Side-chain requirements for a minibinder against a histidine phosphatase family protein

The site on this histidine phosphatase family protein from Gammaproteobacteria poses a mixed chemical problem. Nonpolar side chains lie among arginines, acidic residues and loop backbone, and a binder that covers them must compensate for the water it strips from the polar groups.

Target sequence: MTSIYLIRHGRAAASFTDDVDPGLDDLGISQAEAACSRLEDKLPLTLLTSPLRRAQETAAPLVKTTGLPLTIENRMAEIPSPGLSLEERGPWLQRIMQGRWSEQSQALQKWHSDLSDCLLNIDTDTAIFSHFVAINAAVGAAEDNDQVLLFQPDNGSITVINTDGVTLTLVSRGEVANTRVN

Starting minibinder, 93 residues: MEFYPPTSLDSPEARRIRRAHPGFSDRQVLEELLEEYRKYYESFQSIYDQTARQARAGGPNPRLLRIMLAYLESEKEEAISAMAMLRREIRRQ

The predicted pose of the binder on its target:
Amino acid sequence: MTSIYLIRHGRAAASFTDDVDPGLDDLGISQAEAACSRLEDKLPLTLLTSPLRRAQETAAPLVKTTGLPLTIENRMAEIPSPGLSLEERGPWLQRIMQGRWSEQSQALQKWHSDLSDCLLNIDTDTAIFSHFVAINAAVGAAEDNDQVLLFQPDNGSITVINTDGVTLTLVSRGEVANTRVN
Amino acid sequence: MEFYPPTSLDSPEARRIRRAHPGFSDRQVLEELLEEYRKYYESFQSIYDQTARQARAGGPNPRLLRIMLAYLESEKEEAISAMAMLRREIRRQ
């Protein structure tokens, strides 16, 4: 039985330095430090990250304290919108937020399947720094629930899934984002 | 699936802009990307406002509406970040 810790990256900066990909803002850095501190009790861990800088930066406190290598896993990046212009993405996401994976395009079904396969092939306790919809897809796979959105993982939250190489089992959902309705 | 930061001149979006405007400089491609992200942000803001109104009106499925708002907020933040990256890259051109 292998434990998988899925961290939603810390809050991203709106502007910054010469980097072409945004990193974390000050709150995001604090969120990353808190998440990594909670993971120290789970060592030893393999460390995987989405390719986006904000996910990699969320892992940075743990990499610094442990010296462990951080490996990029493209299958844990956020949901793509293949073949859609930015103008088309809003209405499409509005439909997806209420939908099921089986209703999506073949490309999205492959993305969802690739994410699930990634998790099932994990054979050492692993921390994965990832994103909102990707974490929802992981929880859905573990609960055999085909809904795209199941809960709202907060920045820096840790969702825990176990695997035996054949099945995924949800242990706990991460802390949820507090979205106010006014 | 390949990942491109918003400022990438090799992204499918950037390549589409170059095909439509073969004479554009890198700076002009980035400026067009920035405008596309601005429209994207406005689209998500509109959808967010609509969803929030439904939640305030006490519509069915209040749990789903809260999840949707949280995700829409995340997408708006991503668009803001992309625009900031593009503005900085344009200044570097």

All structures and outcomes here come from computational prediction, with no laboratory measurement behind them. Each design is compared with its parent, the best design up to that point, and substitutions always refer to the binder.

With E13Y+M68Y, the modelled complex seems about as tightly bound as the parent. In binder helix 1, Tyr13 lies against target Ser85 and Leu86, whereas glutamate only grazes Leu84. In helix 3, Tyr68 keeps target Met97, trades Gln98 for Gln94 and Leu149, and hydrogen bonds to the Gln94 backbone. Packing lost elsewhere may offset these additions, and neither substitution is kept.

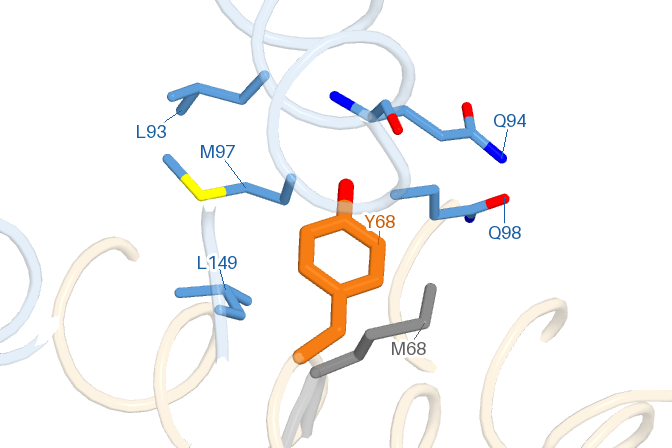
M68Y is shown with the old side chain in gray, the new one in orange, and target residues including Gln94, Met97 and Leu149 in blue. These views use one predicted model apiece and draw its polar contacts as dashes; the text counts only contacts that most of the models share.

For Q50H+A70Q, predicted binding stays put. Position 50 in helix 2 only brushes target Gln94 with either side chain. Gln70 in helix 3 retains the alanine's contacts with target Phe132 and Gln152 and also reaches Ala177, suggesting room for a larger residue but little reward.

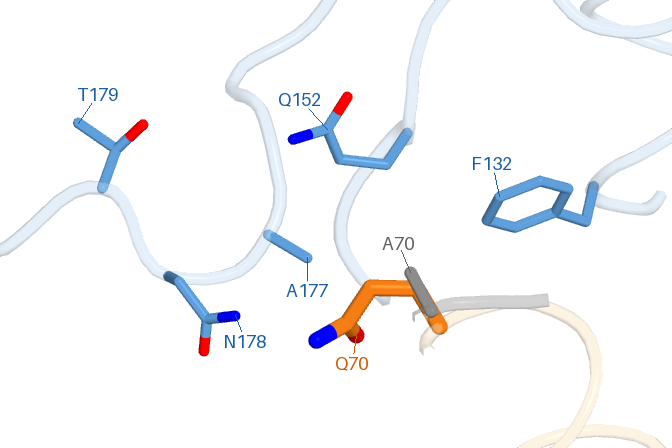
A70Q is shown beside target Phe132, Gln152 and Ala177.

M85L neither raises nor lowers the computed affinity appreciably. Methionine at this helix 3 position rests on target Asp21 and Pro22, while leucine keeps only Pro22. The Asp21 contact therefore appears dispensable, and the parent stands.

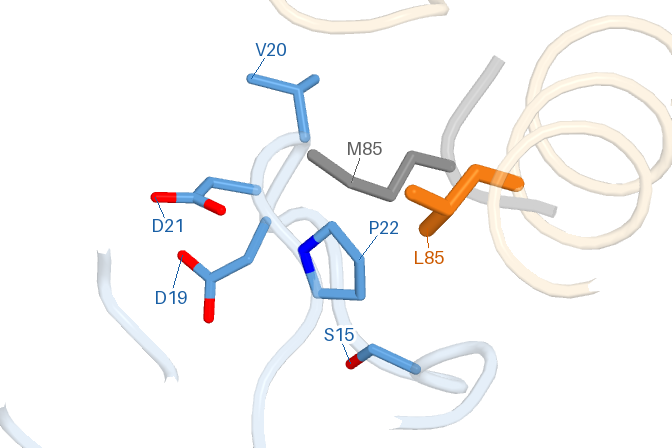
M85L is shown near target Val20, Asp21 and Pro22.

The outcome of I67T is a predicted loss of binding. Binder Ile67, in helix 3, sits against target Leu149 and Phe151. Threonine touches both and adds Phe132, so the likely cost is chemical: a smaller side chain bearing a hydroxyl suits this nonpolar patch less well.

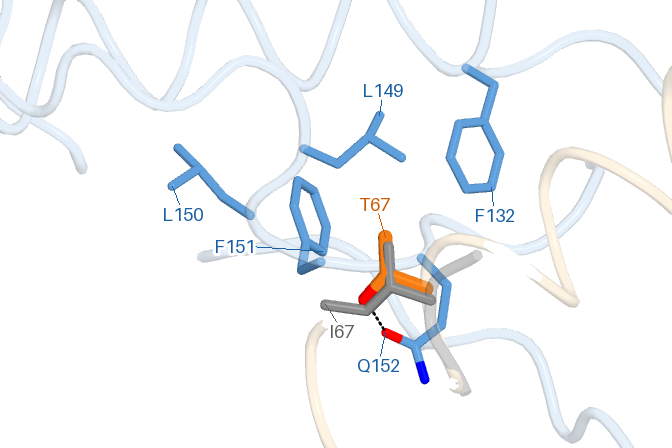
I67T is shown with target Phe132, Leu149 and Phe151.

With R66E+I67K, the modelled complex seems far more loosely bound. In the parent, Arg66 only skims target Thr179 and Val181, while its neighbour Ile67 occupies the nonpolar patch. The variant cannot be placed reliably, so its contacts are unknown. A charge on that patch is a plausible cause, although the reversal at position 66 may contribute.

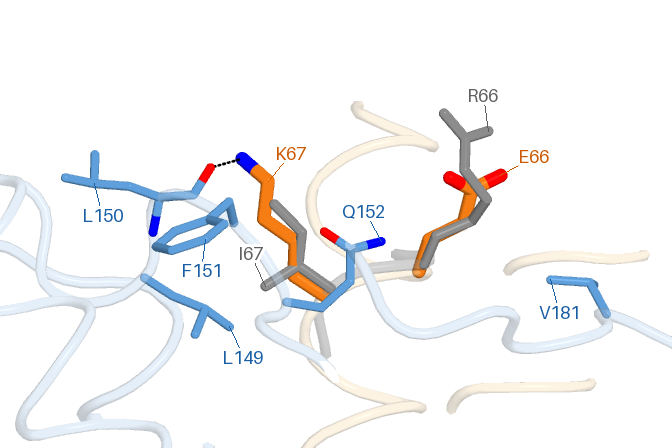
R66E+I67K is shown with target Leu149, Phe151 and Val181.

For E36F+Y71N, predicted binding is essentially unchanged. Position 36 in helix 2 stays at the fringe, near target Leu86. Tyr71 in helix 3 covers target Leu93, Met97, Phe132 and Val133; asparagine keeps Met97 and Phe132 and picks up Leu149. The ring seems replaceable in this pairing, perhaps helped by a new hydrogen bond from binder Arg16 to the target Gly83 backbone.

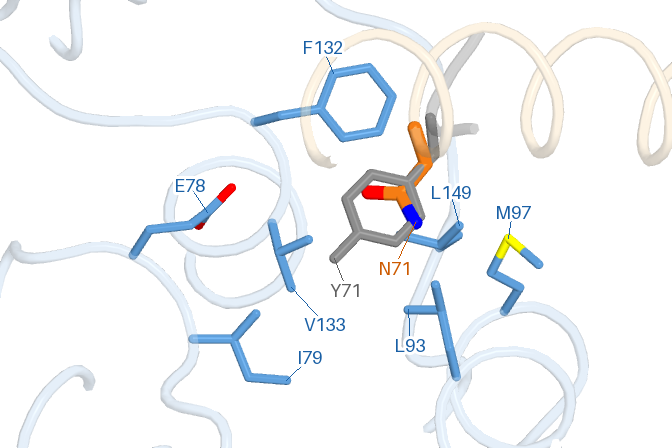
Y71N is shown among target Leu93, Met97, Phe132 and Val133.

Relative to the parent, Y48H+E78R lowers the computed affinity. Binder Glu78, in helix 3, forms a salt bridge with target Arg54, whereas arginine puts a positive charge near both Arg54 and Arg89. His48 in helix 2 loses only the tyrosine's faint contacts with target Thr179 and Arg180. The charge reversal is the likelier cause, though it is not isolated.

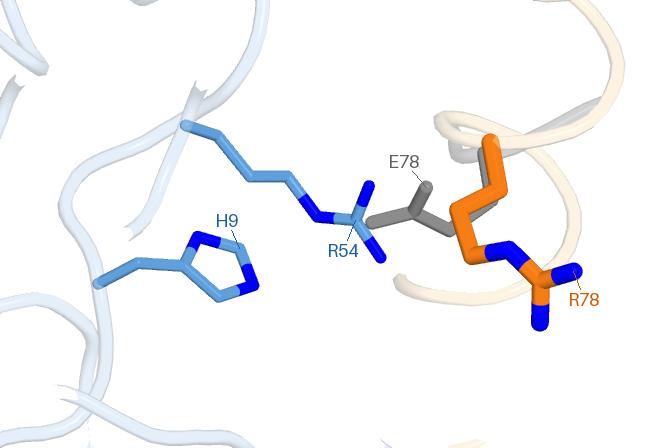
E78R is shown with target His9 and Arg54.

The outcome of A70I+E78K is a loss of predicted binding. Ile70 extends the alanine's contacts to target Ala177, Asn178 and Thr179, but Lys78 scarcely reaches target Arg54 and cannot pair with it. Target Arg89 also loses its bonds to binder Tyr40 and Glu75, pairing with Glu13 instead. Disturbed charge pairing probably outweighs the extra packing.

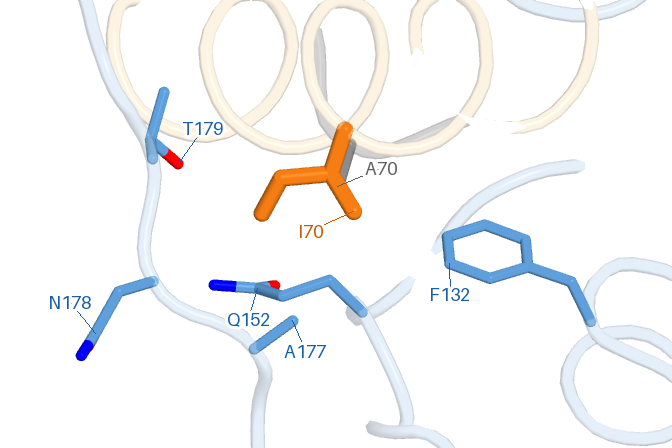
A70I is shown with target Phe132, Gln152 and Ala177 through Thr179.

With Y71V+E75V, the modelled complex seems more loosely bound. Val71 touches the same target residues as Asn71 does. Glu75, also in helix 3, forms a salt bridge with target Arg89 and leans on Leu93; valine loses the bridge and most of that packing. Because an earlier design tolerates removal of Tyr71, suspicion falls mainly on E75V, without proof.

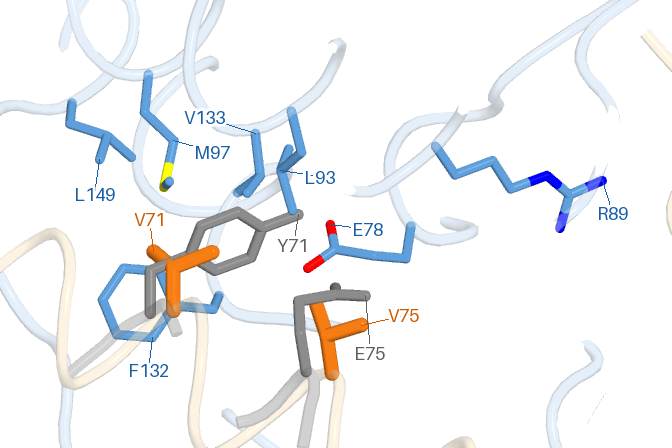
Y71V+E75V is shown with target Arg89, Leu93, Met97 and Phe132.

For Y37M+E78Y, predicted binding goes down. Met37 in helix 2 retains little of the tyrosine's packing against target Leu86, and Tyr78 finds no stable partner in place of target Arg54. Either loss could be responsible.

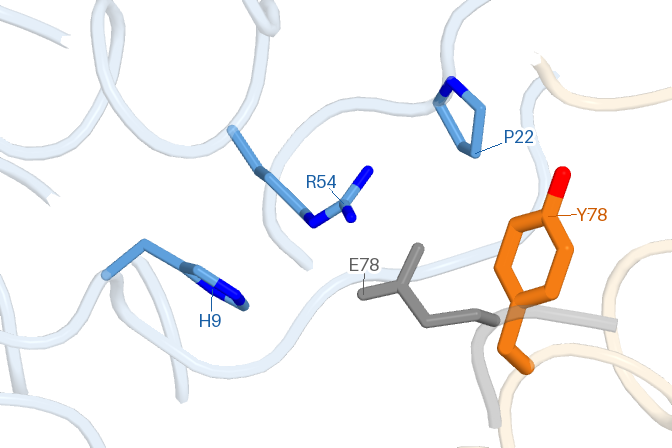
E78Y is shown with target His9, Pro22 and Arg54.

I67Q+E75F lowers the computed affinity sharply. The pair removes both the isoleucine that meets target Leu149 and Phe151 and the carboxylate that pairs with target Arg89. No dependable bound arrangement emerges, so this explanation rests on the parent's contacts alone.

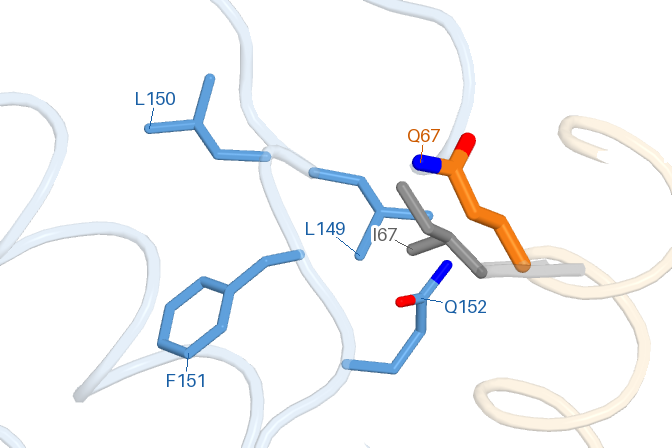
I67Q is shown with target Leu149 through Gln152.

The outcome of I67N is weaker predicted binding. Asparagine still meets target Leu149 and Phe151 and even hydrogen bonds to the Leu150 backbone. That bond apparently does not repay the cost of burying an amide in place of a hydrocarbon, in line with the threonine result.

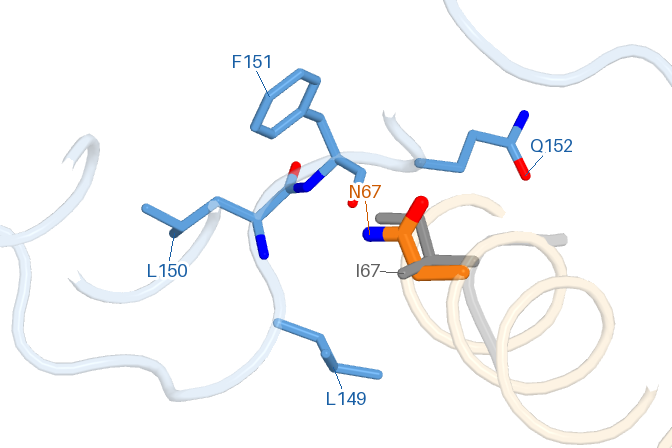
I67N is shown beside target Leu149, Leu150 and Phe151.

With E36S+S81Q, the modelled complex seems more tightly bound. Ser81 in helix 3 touches only target Pro22. The longer glutamine keeps that contact, lies along Ala12 to Ala14, and hydrogen bonds to the backbone of Ala12 and Ala13. Position 36 remains marginal, although binder Glu13 now packs against target Leu86. Gln81 is the more plausible contributor, and both substitutions pass into the new parent.

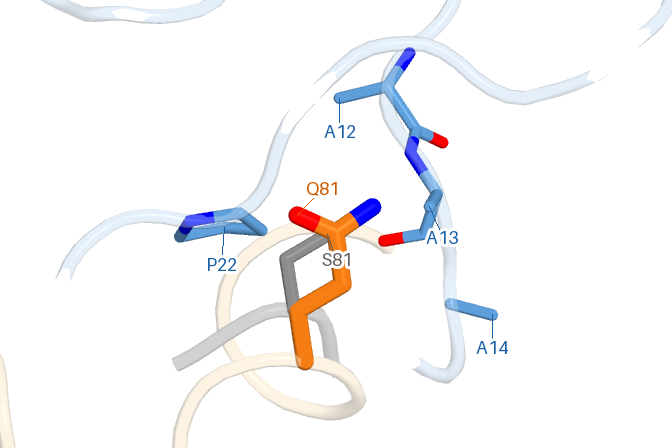
S81Q is shown with target Ala12, Ala13, Ala14 and Pro22.

For R87K+R88Q, predicted binding goes up. Near the end of helix 3, Arg87 has no steady partner, whereas lysine forms a salt bridge with target Asp18. Arg88 rests on target Phe16 and bonds to the backbone of Phe16 and Thr17; glutamine instead bonds to Asp21 and rests on Pro22. Binder Gln81 gains a bond to the target Gly23 backbone, while binder Ser74 loses its bond to target Arg8. A better fit to this acidic loop may explain the gain, and the pair is carried forward.

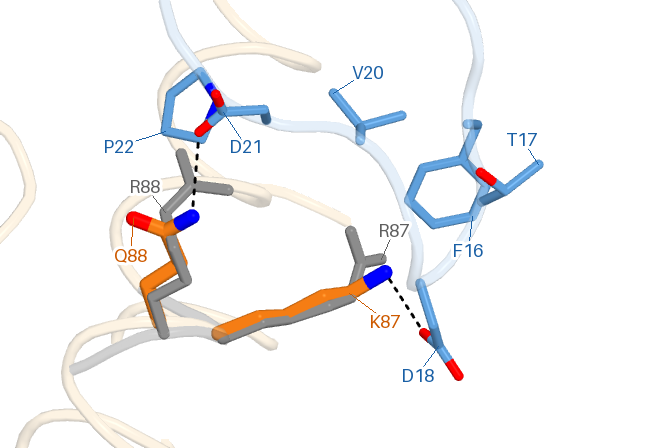
R87K+R88Q is shown with target Phe16, Asp18, Asp21 and Pro22, with the old binder superimposed on the new pose.

Relative to this parent, I47Q+E78I greatly lowers the computed affinity. Ile47 in helix 2 ordinarily lies against target Gly90 and Gln94, and binder Glu78 pairs with target Arg54. The model settles on no trustworthy placement for the variant. Making a nonpolar contact polar while deleting a salt bridge could harm both regions.

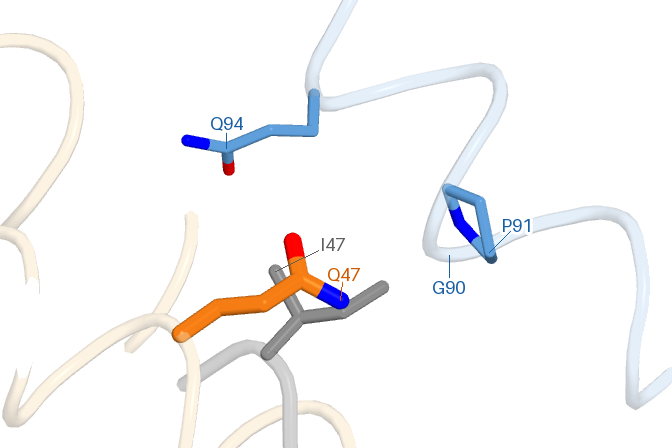
I47Q is shown with target Gly90, Pro91 and Gln94.

The outcome of I47R is a predicted loss of binding. Arginine leaves target Gly90 and only grazes Gln94, suggesting that a compact nonpolar group better fits the helix surface exposed at glycine. Farther away, binder Lys87 and Gln88 lose their bonds to target Asp18 and Asp21. Ile47 is retained.

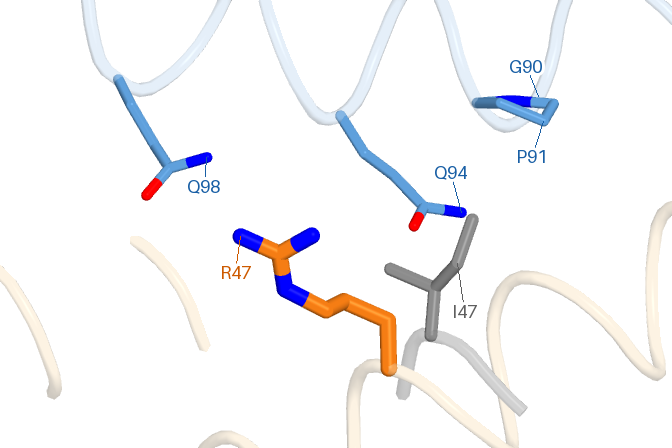
I47R is shown with target Gly90, Gln94 and Gln98.

With F44L, the modelled complex seems more tightly bound. Phe44 in helix 2 presses on target Gly90 and Leu93, while leucine hardly reaches them, so local contacts do not explain the gain. The smaller residue may let the binder settle differently: binder Tyr41 now meets target Phe16, and binder Ser74 regains its bond to target Arg8, although binder Glu75 approaches the like-charged target Glu78. The substitution is kept.

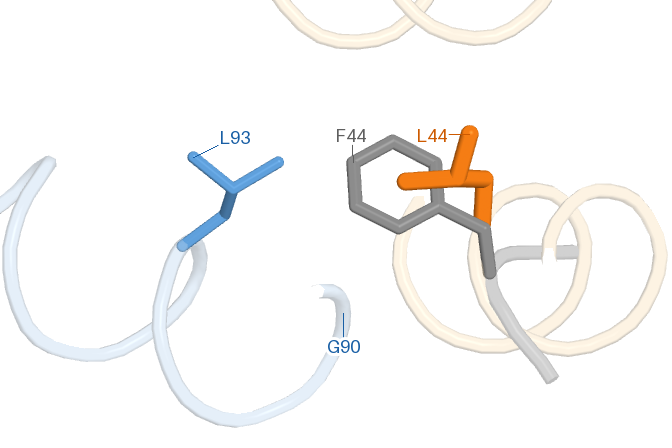
F44L is shown with target Gly90 and Leu93.

The best design overall carries E36S+F44L+S81Q+R87K+R88Q. It is predicted to bind far better than the starting design, and its interface is modelled with confidence.

Final sequence: MEFYPPTSLDSPEARRIRRAHPGFSDRQVLEELLESYRKYYESLQSIYDQTARQARAGGPNPRLLRIMLAYLESEKEEAIQAMAMLKQEIRRQ

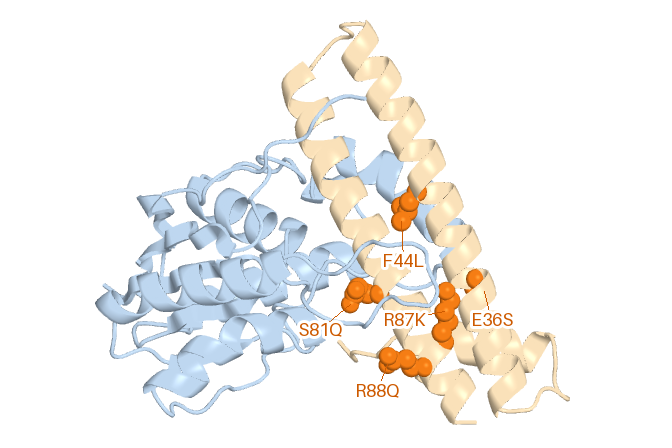
The whole final complex is shown with the target in pale blue, the binder in pale orange, and side chains that differ from the start as orange spheres.

The predictions favor a binder whose helix 3 carries most of the interface, supported by helix 2. Single substitutions argue for nonpolar side chains at binder position 67, against target Leu149 and Phe151, and at position 47, against target Gly90 and Gln94; isoleucine is the best residue tried at each. Glutamates at binder positions 75 and 78 appear suited to target Arg89 and Arg54, respectively. Every design that replaces either fares worse, although each also carries a second substitution.

Along the target loop from Ala12 to Gly23, the predictions favor polar side chains that reach backbone groups and acids, namely binder Gln81, Lys87 and Gln88, again on evidence from paired changes. They also prefer leucine to phenylalanine at position 44, while added bulk at positions 68 and 70 brings no evident benefit. The changes to avoid are polar or charged residues at positions 47 and 67, removal of the carboxylates facing the target's arginines, and positive charge beside target Arg54.